Student: How does a binder cover a site where greasy side chains lie among charges and exposed backbone? The target is a putative pre-16S rRNA nuclease from Chloroflexota, and the binder is a 63-residue minibinder.

Target: MNAHTHTRNGRILALDLGEKRIGVAVSDPTQTIASSYGVLKRKSRREDFARIAHIVAEQKAVLLVVGLPITLSGVEGQKATWVRDYTAELSQHLDIPCVFWDESLTTVQAEQSLRMRGIRGKKARERVDAVAAAFILQSYLDAQANRRQSSAQIDDK

Starting binder: DNEEDAEELFLIFLDLFILTITRHFLRFLRSGSFNREDTRRFLRRIIRIVEIFIKLYEQELEQ

The two are predicted to dock like this:
């Protein structure tokens, strides 16, 4: 199998791993459009891995994208180390590859900003988490589409 | 009711957009590389971020 055929088959799932919640997004089967899927309130790793594996199977996902938080200084901090460790363990429970993507929104800061403006509530928090996950996935999909465009131009020479 | 939800949604997207732009801008400043090519690459990334947020905002409105 070659990589070009695989990148156009099946849904991609993305996770935004937060302290209290996991944002989940899913692509369409052509890997063009990301949509929010939902939010998982974190429990134990065992319970969370089971729920993530269920979503992967339910959506027939072919790839898991995990947002990798980068500090404002541009280096990986303790959060990124935790994300890598979490994902390494999670991948042992999945039959699909997992990749990292260097696009992560800090939903805590967004939630705090909304509170300062008087925007509060469970719906607002869930929308922040859902949008963050969808942004990670859409950013990934767009980057992969650009890479294919560049390769096609080279091949057409 | 629906107008209140649309306003809340817009403010959520605006906050996320601003935080995203700020993070990319600060990362660009810390790179220390301000030549024409890197500057153009940064500006193109900002444009793509805008496009992604517009796309996602429109999707949430259709929810």
């Amino acid at each position: 199998m070659n990589a070009h055929t695989h990148t156009r088959n099946g849904r991609i799932l993305a996770l935004d791993l937060g302290e209290k919640r996991i944002g989940v997004a899913v692509s369409d089967p052509t890997q063009t459009i990301a949509s929010s899927y939902g939010v998982l309130k974190r429990k134990s790793r065992r319970e969370d891995f089971a729920r993530i594996a269920h979503i992967v199977a339910e959506q027939k996902a072919v790839l898991l994208v995990v947002g990798l938080p980068i500090t404002l200084s541009g280096v990986e901090g303790q959060k990124a180390t935790w994300v890598r460790d979490y994902t390494a363990e999670l991948s042992q429970h999945l039959d699909i590859p997992c990749v990292f993507w260097d696009e992560s929104l800090t939903t805590v800061q967004a939630e705090q900003s909304l509170r300062m403006r008087g925007i509060r509530g469970k719906k607002a928090r869930e929308r922040v988490d859902a949008v963050a996950a969808a942004f990670i996935l859409q950013s990934y999909l767009d980057a992969q589409a650009n890479r294919r465009q560049s390769s096609a131009q080279i091949d057409d020479k | 009711d629906n107008e209140e939800d649309a306003e809340e949604l817009f403010l959520i997207f605006l906050d996320l957009f601003i935080l995203t732009i700020t993070r990319h801008f600060l990362r660009f400043l810390r790179s220390g590389s301000f030549n024409r090519e890197d500057t153009r690459r940064f500006l193109r990334r900002i444009i793509r971020i805008v496009e992604i947020f517009i796309k996602l905002y429109e999707q949430e409105l259709e929810q």

Tutor: It must bury the nonpolar patches without stranding polar groups. All structures and binding changes here are computed, not measured. Swapped residues always belong to the binder, and the partners they touch to the target. Each variant is compared with the incumbent, the best design so far.

Student: Ile12 contacts target Leu114 and Val128, Arg27 pairs with Asp102, Arg48 grazes Asp142, and Leu56 meets Ala134 and Phe135. Should Ile12Thr/Arg27Lys/Arg48Tyr/Leu56Pro be considered a gain-of-binding variant?

Tutor: No, it is predicted to lose heavily, with no reliable placement. Proline may disrupt the second helix, and threonine offers less nonpolar surface.

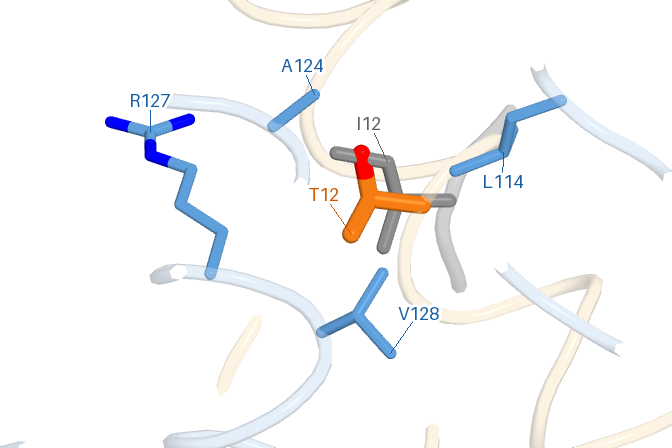
Ile12Thr overlaid on the earlier pose near Leu114 and Val128, with the old side chain gray, the new orange and target residues blue. Only one of the repeated predictions is pictured each time, with dashes for its possible hydrogen bonds; only those that persist from model to model count as bonds in the text.

Student: Beside Ile12, Phe13 rests against target Val131. Is Ile12Met/Phe13Trp a poorer binder than the incumbent?

Tutor: Yes, poorer in the prediction, and its position is uncertain. Both stay hydrophobic, so shape may matter.

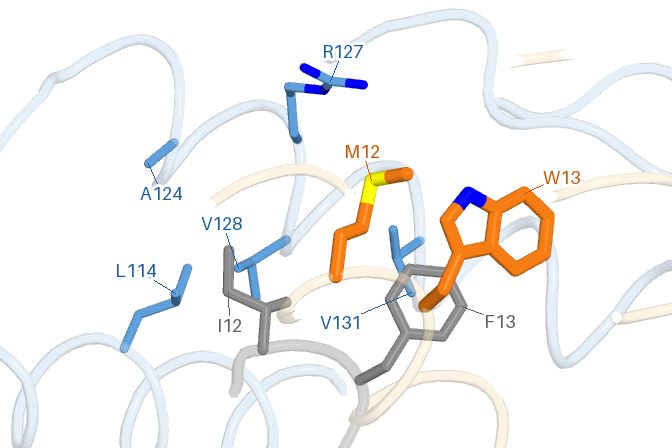
Ile12Met/Phe13Trp near target Leu114, Val128 and Val131.

Student: Leu9 brushes target Arg127, and Leu11 leans on Ile119. Is binding better after Leu9Tyr/Leu11Met, or not?

Tutor: Not. It's predicted to be worse. No dependable complex emerges to show why.

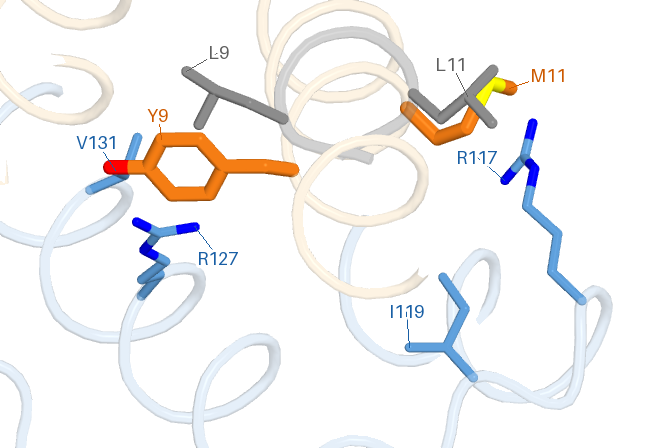
Leu9Tyr/Leu11Met near target Ile119 and Arg127.

Student: Leu11Asn/Lys55Asp changes that Ile119 contact and a lysine salt-bridged to target Asp142. Does it gain binding?

Tutor: No, it loses predicted binding and has no settled pose. Aspartate probably repels Asp142, while asparagine suits greasy Ile119 poorly.

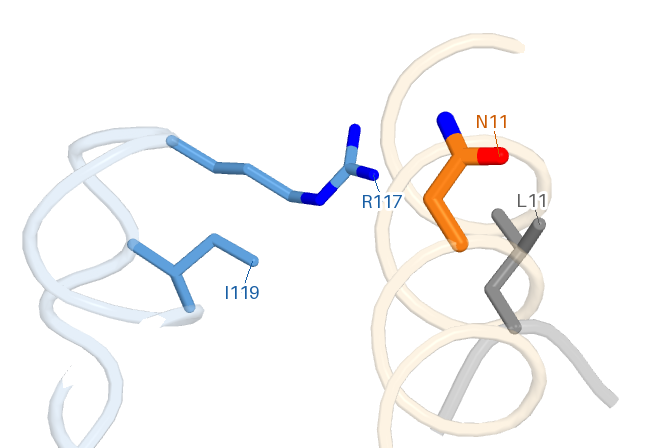
Leu11Asn near target Arg117 and Ile119.

Student: Phe17 has no consistent partner, Leu19 meets target Gln109 and Ala110, Thr20 touches Phe135, and Arg23 hydrogen-bonds to Ile70's backbone. Is Phe17Ala/Leu19Ala/Thr20Lys/Arg23Phe a poorer binder?

Tutor: No, it is a better binder in the model and becomes the incumbent. Lys20 pairs with target Glu103, hydrogen-bonds to backbone there and at Ser104, and lies along Leu105 and Phe135. Phe23 covers Thr71 and Leu72. Ala17 stays clear, Ala19 makes only light contact, and binder Arg27 trades its salt bridge for contact with Leu72. Lysine's greasy stem and charged tip plausibly suit this mixed surface, though the swaps share the credit.

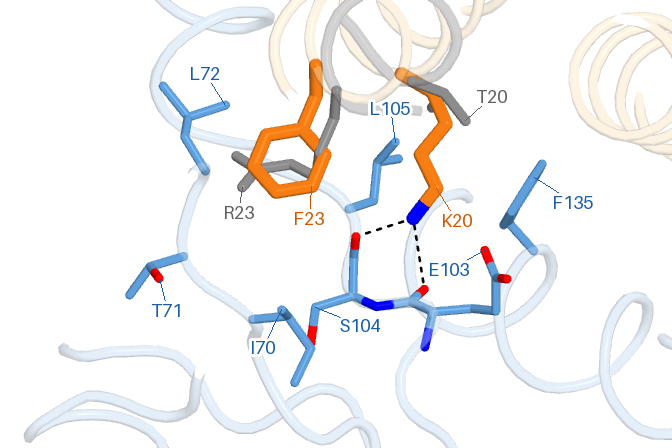
Arg23Phe and Thr20Lys near target Leu72, Glu103 and Phe135.

Student: Ile49 and Ile52 both touch target Phe135, and Ile52 also reaches Gln138 and Ser139. Is binding better after Ile49Tyr/Ile52Tyr?

Tutor: No, the prediction is far worse, with no trustworthy pose. The added rings may crowd that target helix.

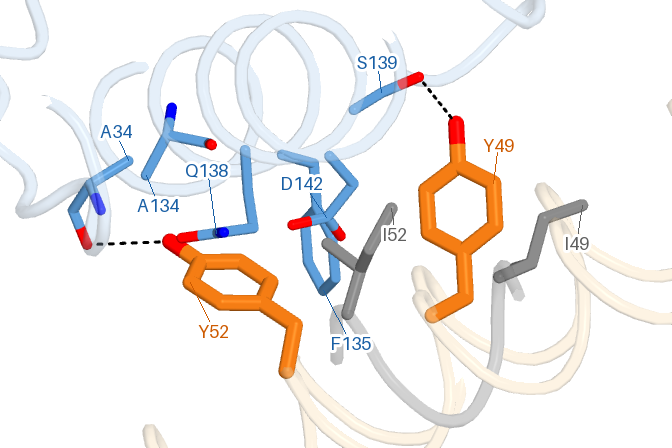
Ile52Tyr and Ile49Tyr near target Phe135, Gln138 and Ser139.

Student: Glu8 lies against target Ile119, and Arg30 against Leu72. Is Glu8Phe/Arg30Tyr a gain-of-binding variant?

Tutor: No, a large loss is predicted, and placement is unclear. A hydrophobic neighbor apparently doesn't guarantee that a ring fits.

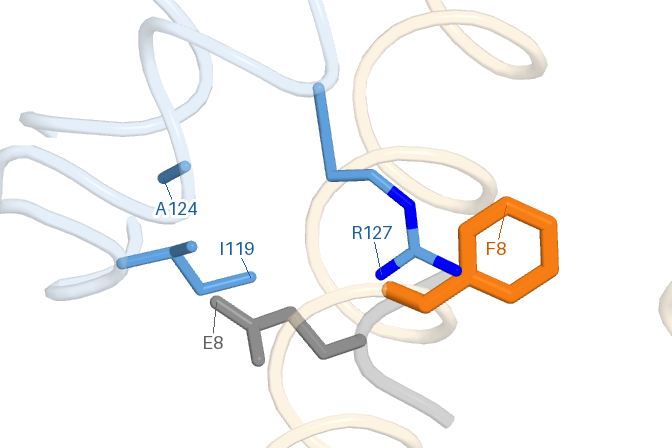
Glu8Phe overlaid on the earlier pose near target Ile119 and Arg127.

Student: Asp15 bonds with target Ser113 and Arg117, while Gln59 hydrogen-bonds to Ser35. Is Asp15Phe/Gln59Leu a poorer binder?

Tutor: Yes, much poorer as modelled, without a credible pose. Neither new side chain can make those bonds, and phenylalanine may be too bulky.

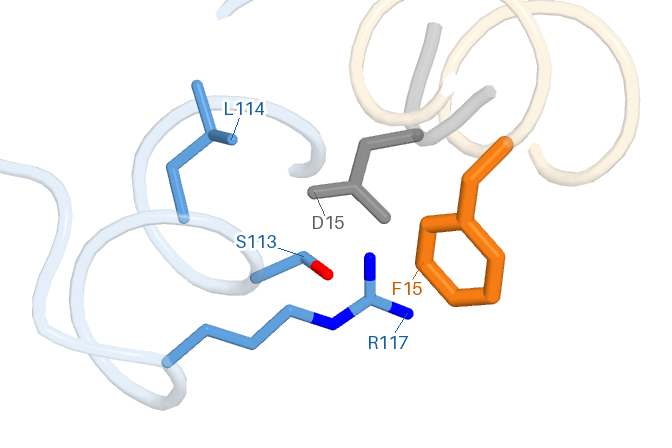
Asp15Phe overlaid on the earlier pose near target Ser113, Leu114 and Arg117.

Student: Phe23 covers target Thr71 and Leu72, whereas Arg45 has no regular partner. Does Phe23Gly/Arg45Leu improve binding, or not?

Tutor: Not. Predicted binding is far worse, and the pose is unresolved. Glycine removes the ring and may loosen the first helix.

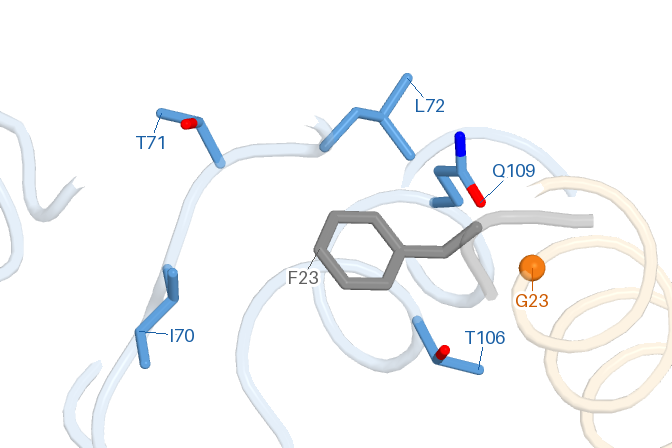
Phe23Gly near target Ile70, Thr71 and Leu72.

Student: Glu8 adjoins target Ile119, and Leu56 sits against Ala134 and Phe135. Should Glu8Tyr/Leu56Phe count as a gain?

Tutor: No, it's a steep predicted loss with no firm placement. Either ring could overfill its space.

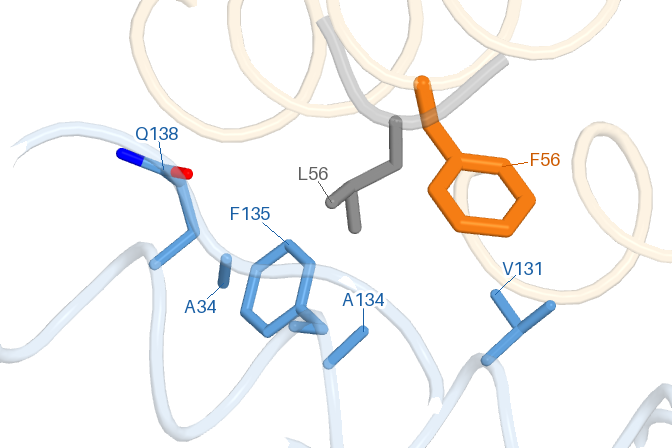
Leu56Phe overlaid on the earlier pose near target Ala134 and Phe135.

Student: Ile12Asp/Lys20Ser replaces the isoleucine against target Leu114 and Val128 and the lysine paired with Glu103. Is it a poorer binder?

Tutor: Yes, it's predicted to be poorer, with the pose in doubt. Burying aspartate is probably costly, and serine lacks lysine's reach.

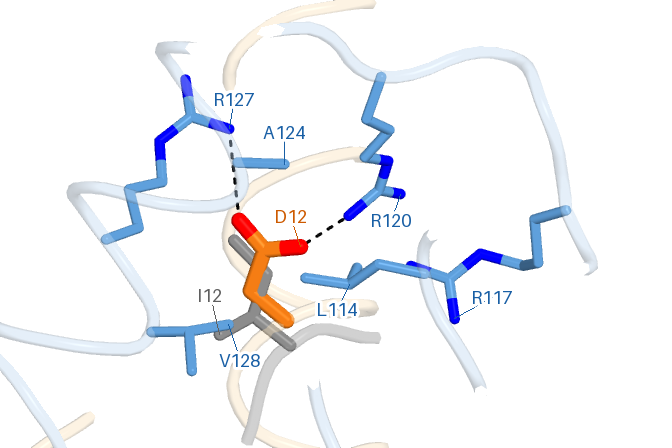
Ile12Asp near target Leu114, Arg127 and Val128.

Student: Leu26 only skims target Leu72, and Phe53 meets Phe135. Is binding better after Leu26Lys/Phe53Met?

Tutor: Better, yes, in the prediction, so both swaps carry forward. Lys26 rests more fully on Leu72, presumably through its hydrocarbon stem. Met53 keeps the Phe135 contact, perhaps fitting more flexibly.

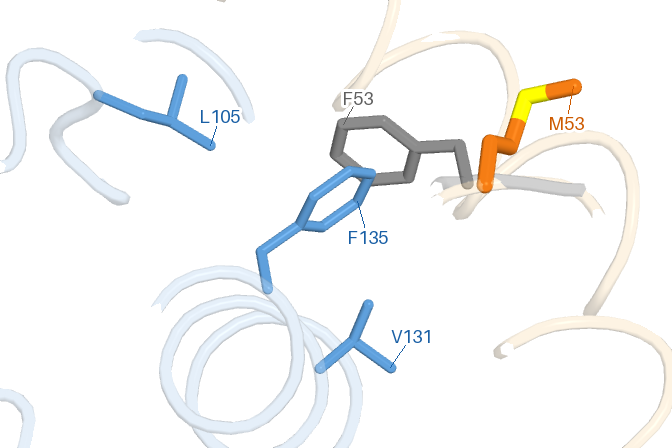
Phe53Met near target Leu105, Val131 and Phe135.

Student: Leu9 touches target Arg127, Leu16 meets Ala110 and Val131, Phe23 covers Leu72, and Lys55 pairs with Asp142. Does Leu9Ile/Leu16Met/Phe23Tyr/Lys55Leu gain binding?

Tutor: No, it loses binding in the model. Ile9 scarcely reaches Arg127, Met16 trades Ala110 for Ala132, and Tyr23 meets Leu72 and Ser104. Leu55 gives up the salt bridge, a possible cost, although binder Arg48 now pairs with Asp142.

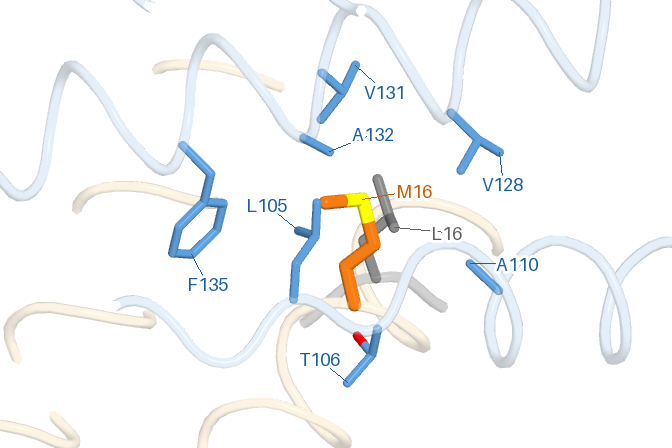
Leu16Met near target Ala110, Val131 and Ala132.

Student: Arg44 grazes target Asp155, and Leu56 contacts Ala34, Ala134 and Phe135. Is Arg44Val/Leu56Ala poorer than the incumbent?

Tutor: Yes, far poorer by prediction. Val44 finds no lasting partner, and Ala56 merely brushes Val131. The binder shifts, and its Ile12 loses Leu114 and Arg127. Alanine probably leaves a gap.

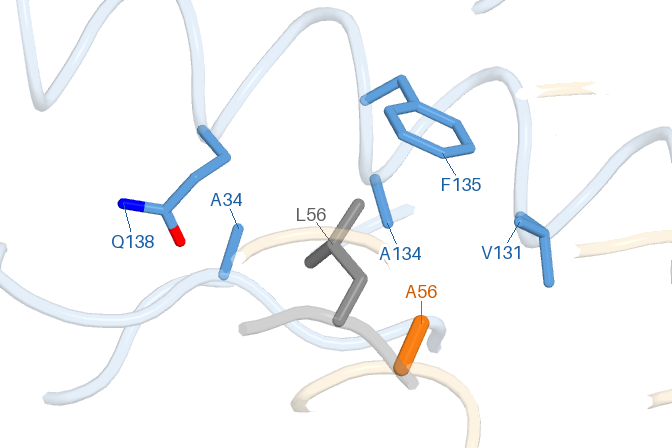
Leu56Ala near target Val131, Ala134 and Phe135.

Student: Leu56Ile/Gln59His changes that same leucine and a glutamine lying against target Ile33 and Ser35. Is binding better, or not?

Tutor: It's predicted to be better, making this the incumbent. Ile56 contacts Ala134, Phe135 and Gln138, while His59 keeps glutamine's partners. Position 56 seems to suit a medium aliphatic side chain, but the contacts don't reveal which swap helps.

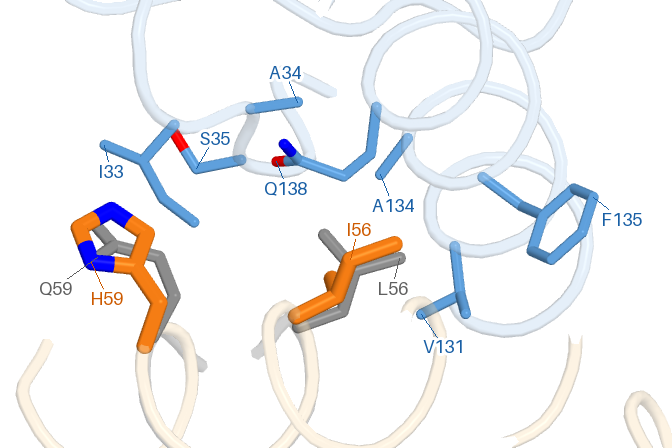
Leu56Ile/Gln59His near target Ile33, Ser35, Ala134 and Phe135.

Student: Phe13 touches target Val131, and Phe23 spans Thr71, Leu72 and Ser104. Is Phe13Lys/Phe23Tyr a gain-of-binding variant?

Tutor: No, predicted binding drops sharply. Tyr23 adds hydrogen bonds to the Ile70 and Thr71 backbone, and Lys13 still touches Val131. Placing charge against that valine may be costly, though tyrosine isn't cleared, since both variants containing it fare worse.

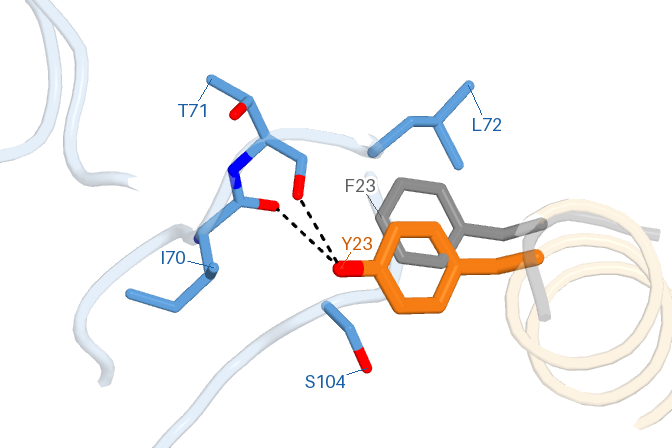
Phe23Tyr near target Ile70, Thr71, Leu72 and Ser104.

Student: Ile18 has no stable contact, Arg30 meets target Leu72, and Ile49 and Ile52 touch Phe135. Is Ile18Tyr/Arg30Gln/Ile49Met/Ile52Leu a poorer binder?

Tutor: Yes, much poorer in the model. Tyr18 just brushes Gln109, Gln30 loosens from Leu72, and both Met49 and Leu52 lose Phe135. Binder Phe13 picks up Phe135, but apparently cannot replace the isoleucines' fit.

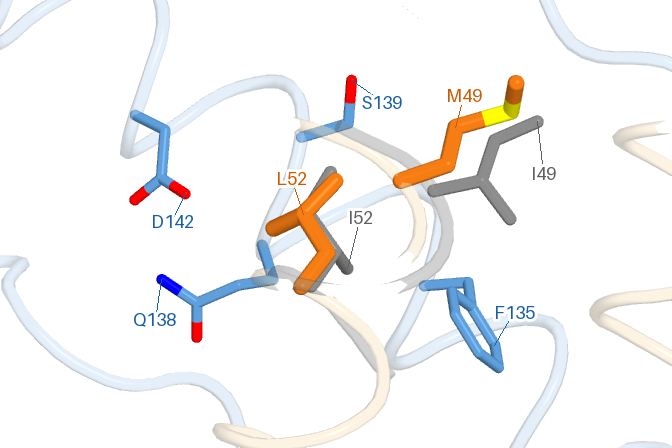
Ile52Leu and Ile49Met near target Phe135, Gln138 and Ser139.

Student: Asp15 now rests against target Ser113, and Leu16 against Ala110 and Val131. Is binding better after Asp15Ala/Leu16Val?

Tutor: Better, yes, as computed, and both swaps are kept. Ala15 meets Ala110 and Leu114, Val16 retains Val131, and binder Ala19 and Lys20 settle against Thr106. Smaller side chains may let the first helix sit closer, although binder Ile56 loses Phe135 and His59 loses Ser35.

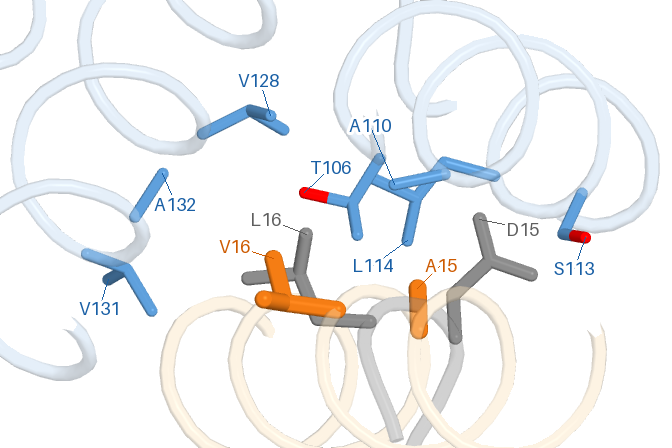
Leu16Val and Asp15Ala near target Ala110, Leu114 and Val131.

Student: Lys20 lies along target Thr106 and Phe135, and Met53 also touches Phe135. Does Lys20Thr/Met53Arg gain binding?

Tutor: No, the predicted loss is large. Thr20 only grazes Ser104, while Arg53 still meets Phe135. Threonine is probably too short, and arginine brings charge to a greasy patch.

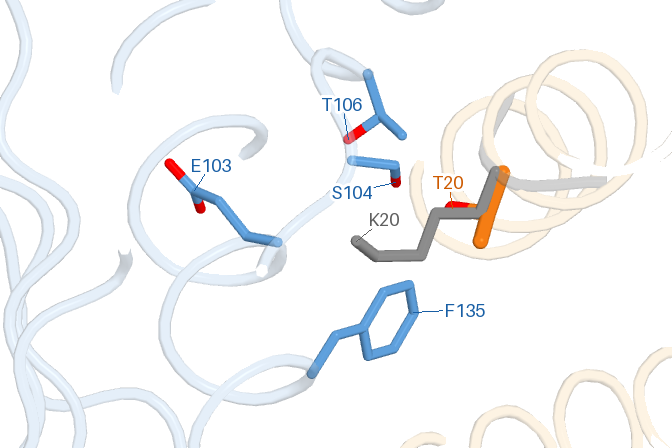
Lys20Thr near target Ser104, Thr106 and Phe135.

Student: Which design is best overall?

Tutor: The incumbent carrying Asp15Ala, Leu16Val, Phe17Ala, Leu19Ala, Thr20Lys, Arg23Phe, Leu26Lys, Phe53Met, Leu56Ile and Gln59His. Its modelled interface is confident, and its predicted binding is far better than the starting design's.

Its sequence: DNEEDAEELFLIFLAVAIAKITFHFKRFLRSGSFNREDTRRFLRRIIRIVEIMIKIYEHELEQ

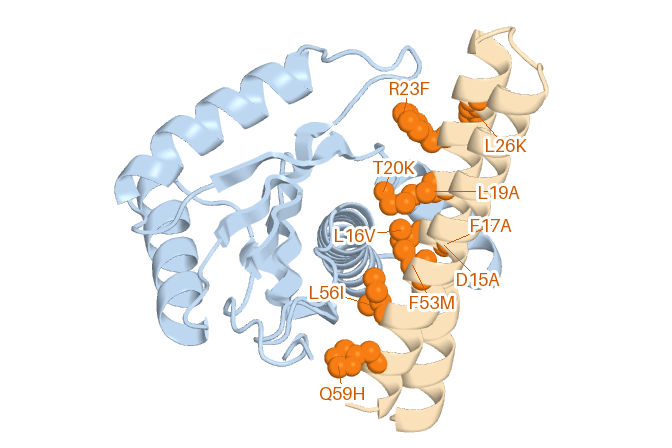
The final complex, with the target pale blue, the binder pale orange and changed side chains as orange spheres.

Student: So what does this target want from a binder?

Tutor: Swaps come in groups, so each preference is an inference. On the binder's first helix, the predictions favor Ile12 and Phe13 against the target patch of Leu114, Val128 and Val131, followed by small nonpolar residues at 15, 16 and 19. Position 20 suits a long lysine reaching Thr106 and Phe135, even though its Glu103 salt bridge doesn't persist. Phe23 and the long side chains at 26, 27 and 30 cover the target's Leu72 loop.

On the second helix, they favor isoleucines at 49 and 52 and methionine at 53 around target Phe135, a medium aliphatic residue at 56, and Lys55 opposite Asp142. They disfavor added rings at 8, 15, 49, 52 and 56, charge at 12, 13 or 53, shortening Lys20, and proline or glycine within the contacting helices.